# Shaping a minibinder for a DUF4303 protein

A tyrosine on one of the target's strands stood out in this site, its ring flanked by two helices of the starting binder. The target was a DUF4303 domain-containing protein from Thermoactinomycetaceae, possibly just one domain of it, and the binder had 74 residues. Binding was never measured, and all structures and effects described here came from a structure prediction model.

Target sequence: MDEKMKLQIIEAINKNKDTVIDRFRFMFQYPFHPDATFILLEVDGYSGDFGISVTQMSGWGRQLNTNAHGEDDSDLAGFIFHIYDNIDQDESEIVEDDELVEEIDEFAKDYLVTFFKKCFDEAGGKQSKIPYYLFYPNSGDAYDLLNDKWTYPQ

Starting binder: MSEKQLKFYEKQLDRLDVTARDLLHIMVFAKMQESPEGQELFEKVQEYIAENGTEDEVEKINKIFEKKIKRYLR

The predicted pose of the binder on its target:
Amino acid sequence: MDEKMKLQIIEAINKNKDTVIDRFRFMFQYPFHPDATFILLEVDGYSGDFGISVTQMSGWGRQLNTNAHGEDDSDLAGFIFHIYDNIDQDESEIVEDDELVEEIDEFAKDYLVTFFKKCFDEAGGKQSKIPYYLFYPNSGDAYDLLNDKWTYPQ
Amino acid sequence: MSEKQLKFYEKQLDRLDVTARDLLHIMVFAKMQESPEGQELFEKVQEYIAENGTEDEVEKINKIFEKKIKRYLR
């Protein structure tokens, strides 16, 4: 994967900056369930597209579905990133190359940590009372956006 | 749970600005659930594409979908 393609992937992710900052600002004012001890941003990625889900957690593996008012927490809806949008090569050709797809996915997942951290901080996340984890279920790695460290769920 | 994410993705079908790439991702996610709820969403997206896409667009989306599923459901 050449430097031009890396920049194209970065640009495709960065164009979501304002949306992600707005979503974090919404979350920081959200009336989370009183038992919530952290927020999980779970990444589901399928060759050029990453879906992000947002979940209230009272412990690893313990999902909460209602907010402090007893209301359904569906307002915490996630979003989708499209990282192939700026690449010159057609997606149908990219997806035929397993090594390229894997290389792009690894690069994008690494950059997403930097991207989400910047957005989290710009949105005022350092004032949050609970951690937000960017979670990669395939590897089991979670990045703590509040405390700037990798963690491994038990 | 995936149930909240499935509902979120189903709502994307109501957007005026939903894209082919959104639909492709939603189909893959729905299939990856390997559940009746996921299959129901998958079928809704397929109906949406058939109603709103040209034959060429439908063929391209399905071709890419099959490549992704082969990679991720092994």

Binder helix 1 lay across the target strands carrying S53 and I80. Helix 2 met the tyrosine, target Y46, as well as H82, and helix 4 reached from that tyrosine to an acidic helical stretch. Each step made replacements in the binder that was the current lead.

## Step 1: M1->P/K67->L/Y72->E

This trio scored above the starting binder and became the current lead. P1 gave up a backbone hydrogen bond to target Q63, and L67 rested against target S92 and E96. E72 stayed beside target Y46 but lacked the old hydrogen bonds to S47 and D105. Binder R74 gained a salt bridge to target E102, which may have offset these losses, though no single replacement could be credited.

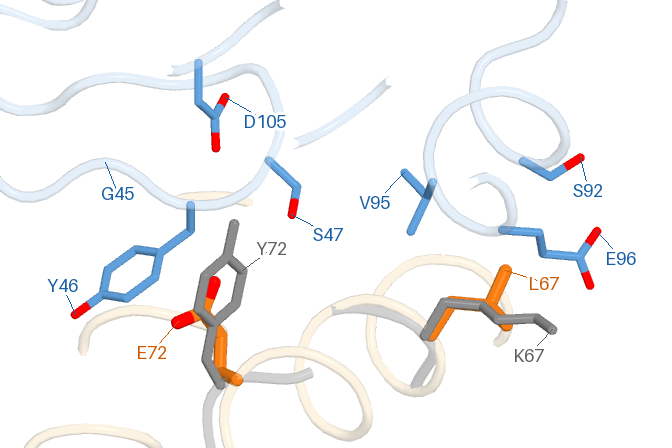
Y72->E and K67->L, with old side chains gray, new ones orange and target residues, including Y46, S47, S92 and E96, blue. In every panel, a dashed line is a polar contact in that particular model; a bond that most other predictions lack is treated as absent in the text.

## Step 2: D22->E/I64->L

The pair was expected to reduce affinity and was dropped. D22 had hydrogen-bonded to target H82, whereas the longer glutamate only grazed it. L64 met target E91 and S92 just as isoleucine had, so the missing bond was the more visible suspect.

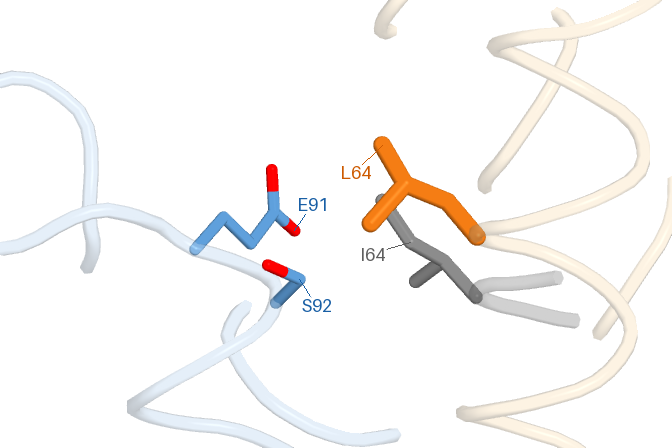
I64->L beside target E91 and S92.

## Step 3: K4->R

Arginine scored above lysine and was kept. It preserved the salt bridge to target D73 and moved a hydrogen bond from the backbone of target L64 to that of D73. Binder D22 and I26 also settled against target I80. Arginine's broad, charged tip can donate several hydrogen bonds, which plausibly suited this patch of carboxylate and backbone oxygens.

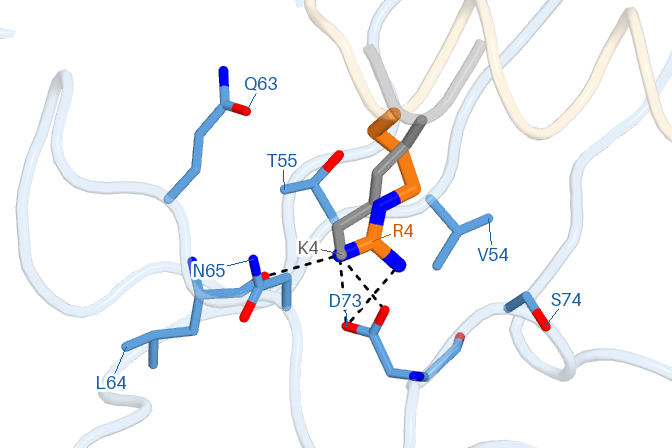
K4->R near target T55, Q63, L64, N65 and D73.

## Step 4: Y9->Q/E72->Q

These replacements scored far below the current lead. Y9 had covered target I80 and hydrogen-bonded to D44, while E72 had leaned on target Y46. The variant could not be placed reliably, leaving its contacts unknown. Removing an aromatic ring from a hydrophobic strand residue was one possible cause.

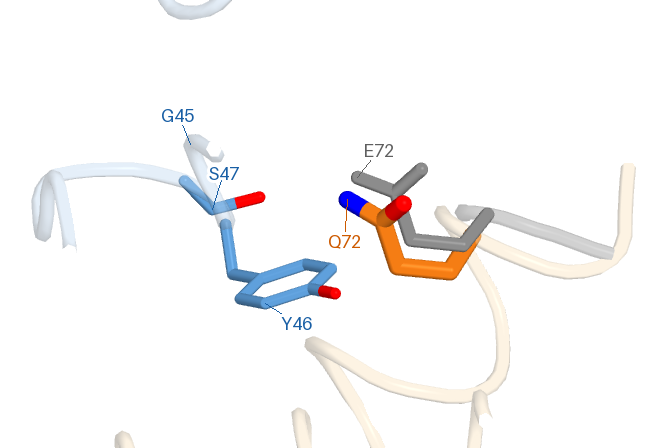
E72->Q near target G45, Y46 and S47.

## Step 5: Q5->L/K11->Y

Together these were expected to enhance affinity, and both were carried forward. Q5 had touched target S53, while L5 spread across D44, G51, I52 and S53. Y11 lost the lysine's hydrogen bond to target S74 and found no lasting partner, but binder R4 gained bonds to target T55 and N65. Fuller coverage of the strands seemed to outweigh the lost polar contacts, including those of binder Y9 and H25 with target D44.

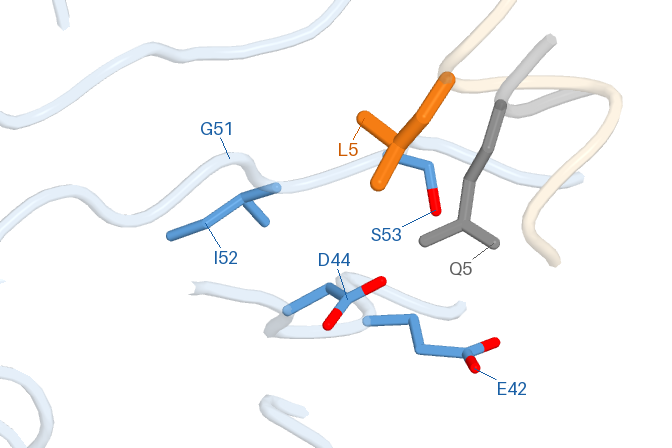
Q5->L over target D44, G51, I52 and S53.

## Step 6: R21->S/L24->V

The variant scored above the current lead and took its place. R21 had formed salt bridges with target D85 and E91; serine hydrogen-bonded to D85 and remained against H82. Position 24 made little contact before or after. Binder D22 gained a backbone hydrogen bond to target H82, and binder H25 now met target F50 and H82, suggesting that smaller side chains let helix 2 seat more closely.

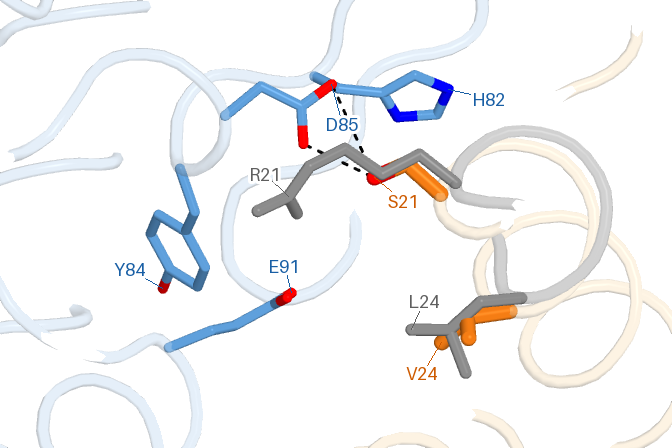
R21->S and L24->V with target H82, Y84, D85 and E91.

## Step 7: F29->R/R71->Y/E72->K

A large reduction in affinity was predicted, and the set was discarded. F29 and E72 had bordered target Y46, while R71 had paired with target D98 and rested on V101. No dependable arrangement emerged for the variant. Tyrosine could not have kept that salt bridge, but the new positive charges at 29 and 72 might also have mattered.

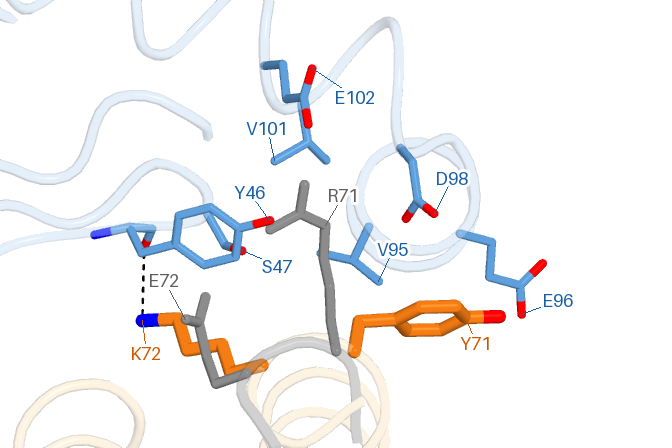
R71->Y and E72->K near target Y46, S47, D98 and V101.

## Step 8: F8->M/H25->R

This pair scored far below the current lead. F8 had lain along target A77, G78, F79 and I80, and H25 against target D49, F50 and H82. The new complex was too uncertain to interpret. Either losing a flat ring over the strand or introducing a long, charged arginine could have disrupted the fit.

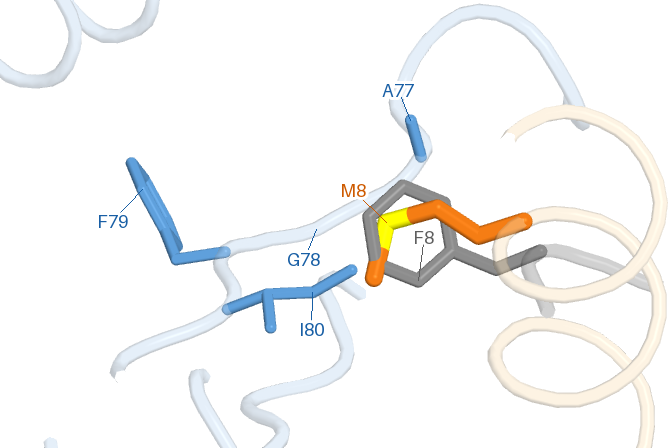
F8->M beside target A77, G78, F79 and I80.

## Step 9: F8->H/I64->A

Affinity was expected to fall sharply, so the current lead stood. H8 hydrogen-bonded to the backbone of target V54 and shifted toward S53 and L76, leaving F79 and I80. A64 no longer reached target E91 and S92. The new bond apparently could not repay the lost packing, although the two positions' shares remained unresolved.

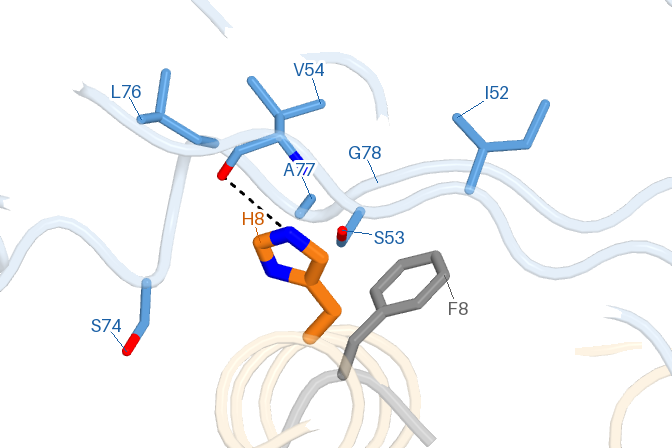
F8->H among target S53, V54, L76, A77 and G78.

## Step 10: R4->Q/L5->I

The result scored below the current lead. R4 had linked target V54, T55, N65 and D73, whereas neutral glutamine engaged only N65. I5 retained target S53 but lost D44. Both the missing salt bridge and isoleucine's different branching were plausible costs.

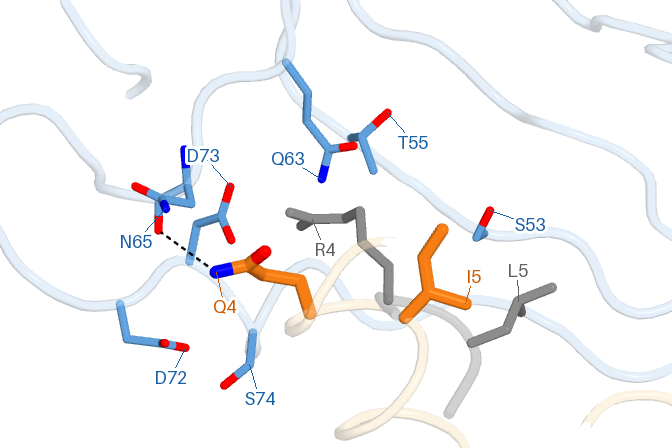
R4->Q and L5->I near target S53, T55, N65 and D73.

## Step 11: R4->K/L67->K

Restoring both starting lysines was expected to reduce affinity, and neither was kept. K4 held on to target D73 and N65 but lacked arginine's hydrogen bonds to V54 and T55. K67 added a salt bridge to target E96, which did not rescue the pair. As in step 3, charge alone seemed not to account for arginine's advantage.

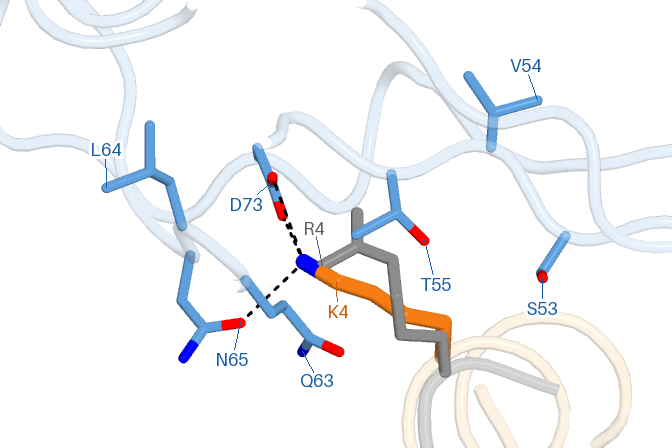
R4->K with target V54, T55, N65 and D73.

## Step 12: R4->L/T19->L

This combination scored far below the current lead. L4 sat against target T55 and Q63, but its hydrocarbon side chain could make none of arginine's polar bonds. Position 19 only brushed target H82 in either form, which pointed toward position 4 as the likelier cause. Binder D22 and H25 also lost contacts with target H82.

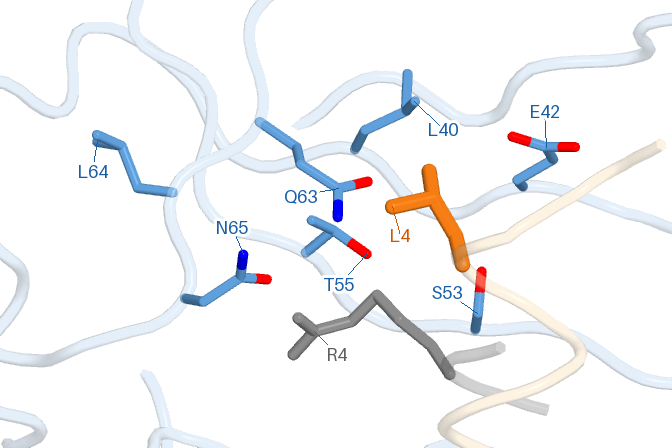
R4->L near target S53, T55, Q63 and N65.

## Step 13: R4->L/R71->K

These replacements were expected to reduce affinity greatly and were set aside. L4 scarcely reached the target, whereas K71 preserved the salt bridge to target D98 and the contact with V101. Leucine at position 4 had now accompanied a large drop with two different partners, strengthening the inference that the polar network there mattered.

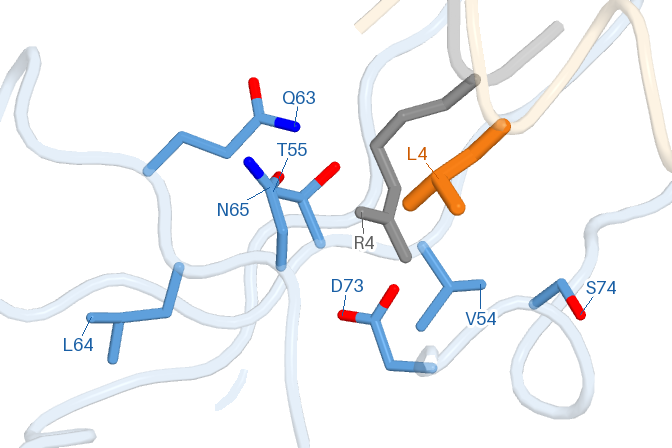
R4->L with target V54, Q63 and D73.

## Step 14: K7->Q/H25->L

The pair scored above the current lead and was adopted. Q7 surrendered a salt bridge to target D72, and L25 stayed against target D49 and H82 while leaving F50. Binder R4 gained contact with target Q63 but lost its bonds to T55 and N65. Leucine may have been cheaper to bury than polar histidine, but the contacts alone did not explain the gain.

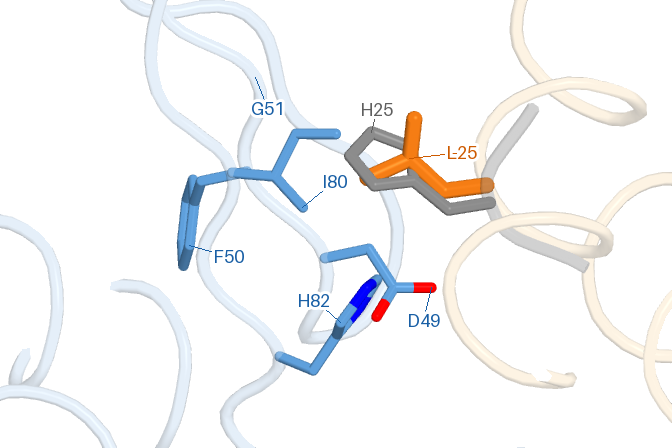
H25->L beside target D49, F50, I80 and H82.

## Step 15: A30->S/M32->L

A steep loss of affinity was predicted, and the variant was rejected. M32 had rested on target Y46; L32 made no lasting contact, and the binder shifted on the target. Position 30 had no stable target partner either way, so suspicion fell on the lost methionine, though serine might have weakened the helix.

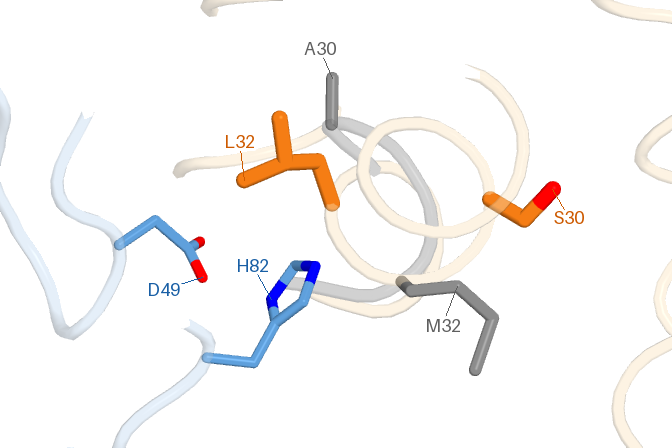
M32->L and A30->S with target D49 and H82, the old binder superimposed on the new pose.

## Step 16: A20->I/F29->A/F65->A

The triple replacement scored below the current lead. Positions 20 and 65 had no persistent target contacts before or after, and A29 met target Y46, which F29 had only skimmed. Binder K68 lost contact with target Y84. The interface offered no clear explanation, and altered packing inside the binder was a possibility.

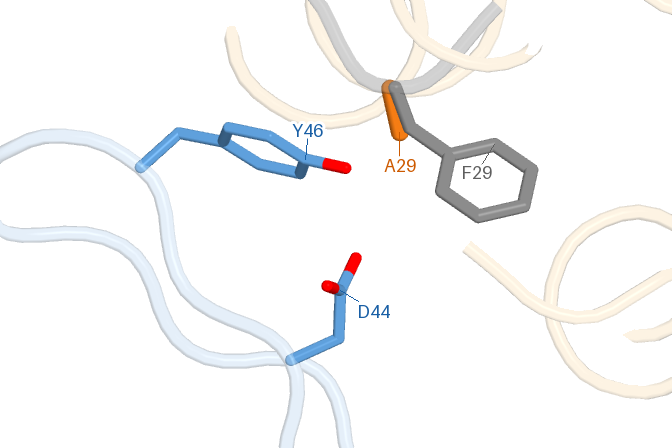
F29->A near target D44 and Y46.

## Step 17: M32->L

On its own, this replacement was expected to reduce affinity severely, and it was not retained. Methionine had lain against target Y46, but with leucine the model found no convincing placement. This was enough to account for step 15 without A30->S. Methionine's flexible reach and polarizable sulfur probably suited the aromatic ring better than a shorter, branched side chain.

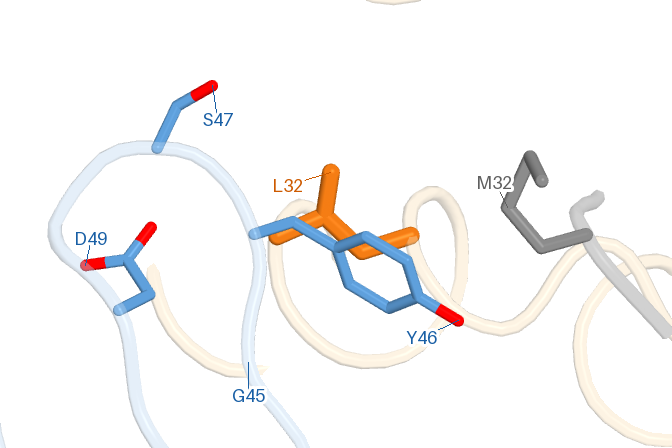
M32->L near target Y46, S47 and D49, the variant superimposed on the earlier design's pose.

## Step 18: F29->K/K68->N

The variant scored far below the current lead. F29 had made only glancing contacts, but K68 had bridged target D49 and E91, bonded to the S47 backbone and lain against Y84 and V95. Short, neutral asparagine was unlikely to do all that. The new binding geometry was unresolved, however, and K29 could have contributed.

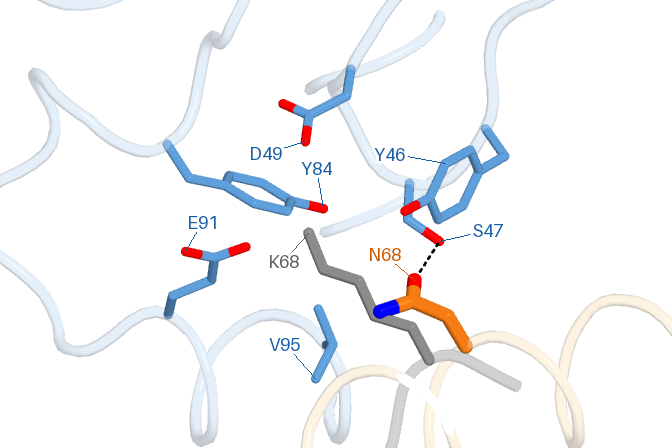
K68->N among target S47, D49, Y84, E91 and V95.

## Step 19: L16->G/F29->A

This pair scored about level with the current lead, which was retained. Loop position 16 had no steady partner on the target in either form, and A29 gave up only faint contacts with target D44 and Y46. The F29 ring thus appeared dispensable, suggesting that the drop in step 16 arose from A20->I, F65->A or both.

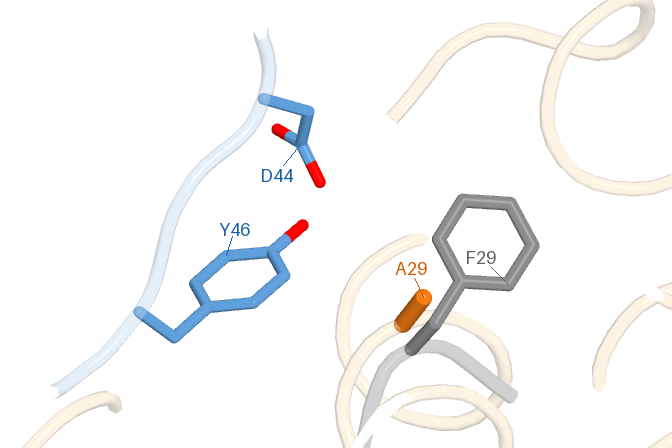
F29->A alongside target D44 and Y46.

## The resulting design

The best design came from step 14 and scored far above the start. It carried M1->P/K4->R/Q5->L/K7->Q/K11->Y/R21->S/L24->V/H25->L/K67->L/Y72->E.

Final binder: PSERLLQFYEYQLDRLDVTASDLVLIMVFAKMQESPEGQELFEKVQEYIAENGTEDEVEKINKIFELKIKRELR

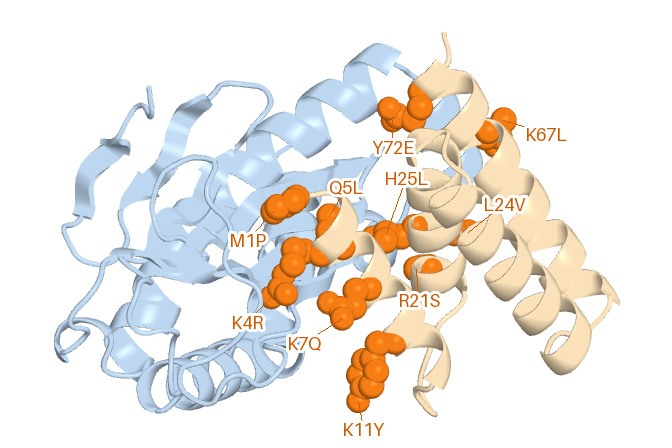
The final complex, with the target pale blue, the binder pale orange and side chains that differ from the start as orange spheres.

## What this target wanted from a binder

On helix 1, the predictions favored arginine at position 4, joining target D73 to nearby backbone. Beside it they favored hydrophobic cover for the target's strands: leucine at 5 over G51 and S53, and aromatic rings at 8 and 9 along A77 to I80.

On helix 2, they favored methionine at 32 against target Y46. Around target H82, the preferred combination was a small polar serine at 21, aspartate at 22 and leucine at 25.

On helix 4, they favored positive side chains facing the target's acids, with K68 between target D49 and E91, and R71 and R74 at target D98 and E102. Binder I64 and L67 supplied aliphatic packing near target S92. Only the preferences at positions 4 and 32 were isolated by single replacements; the rest were inferred from combined steps and modelled contacts.

The predictions argued most clearly against leucine at 32 or 4, and more tentatively against replacing F8, Y9 or K68. They also cautioned against protecting every salt bridge, since those at binder positions 7 and 21 disappeared in steps expected to enhance affinity.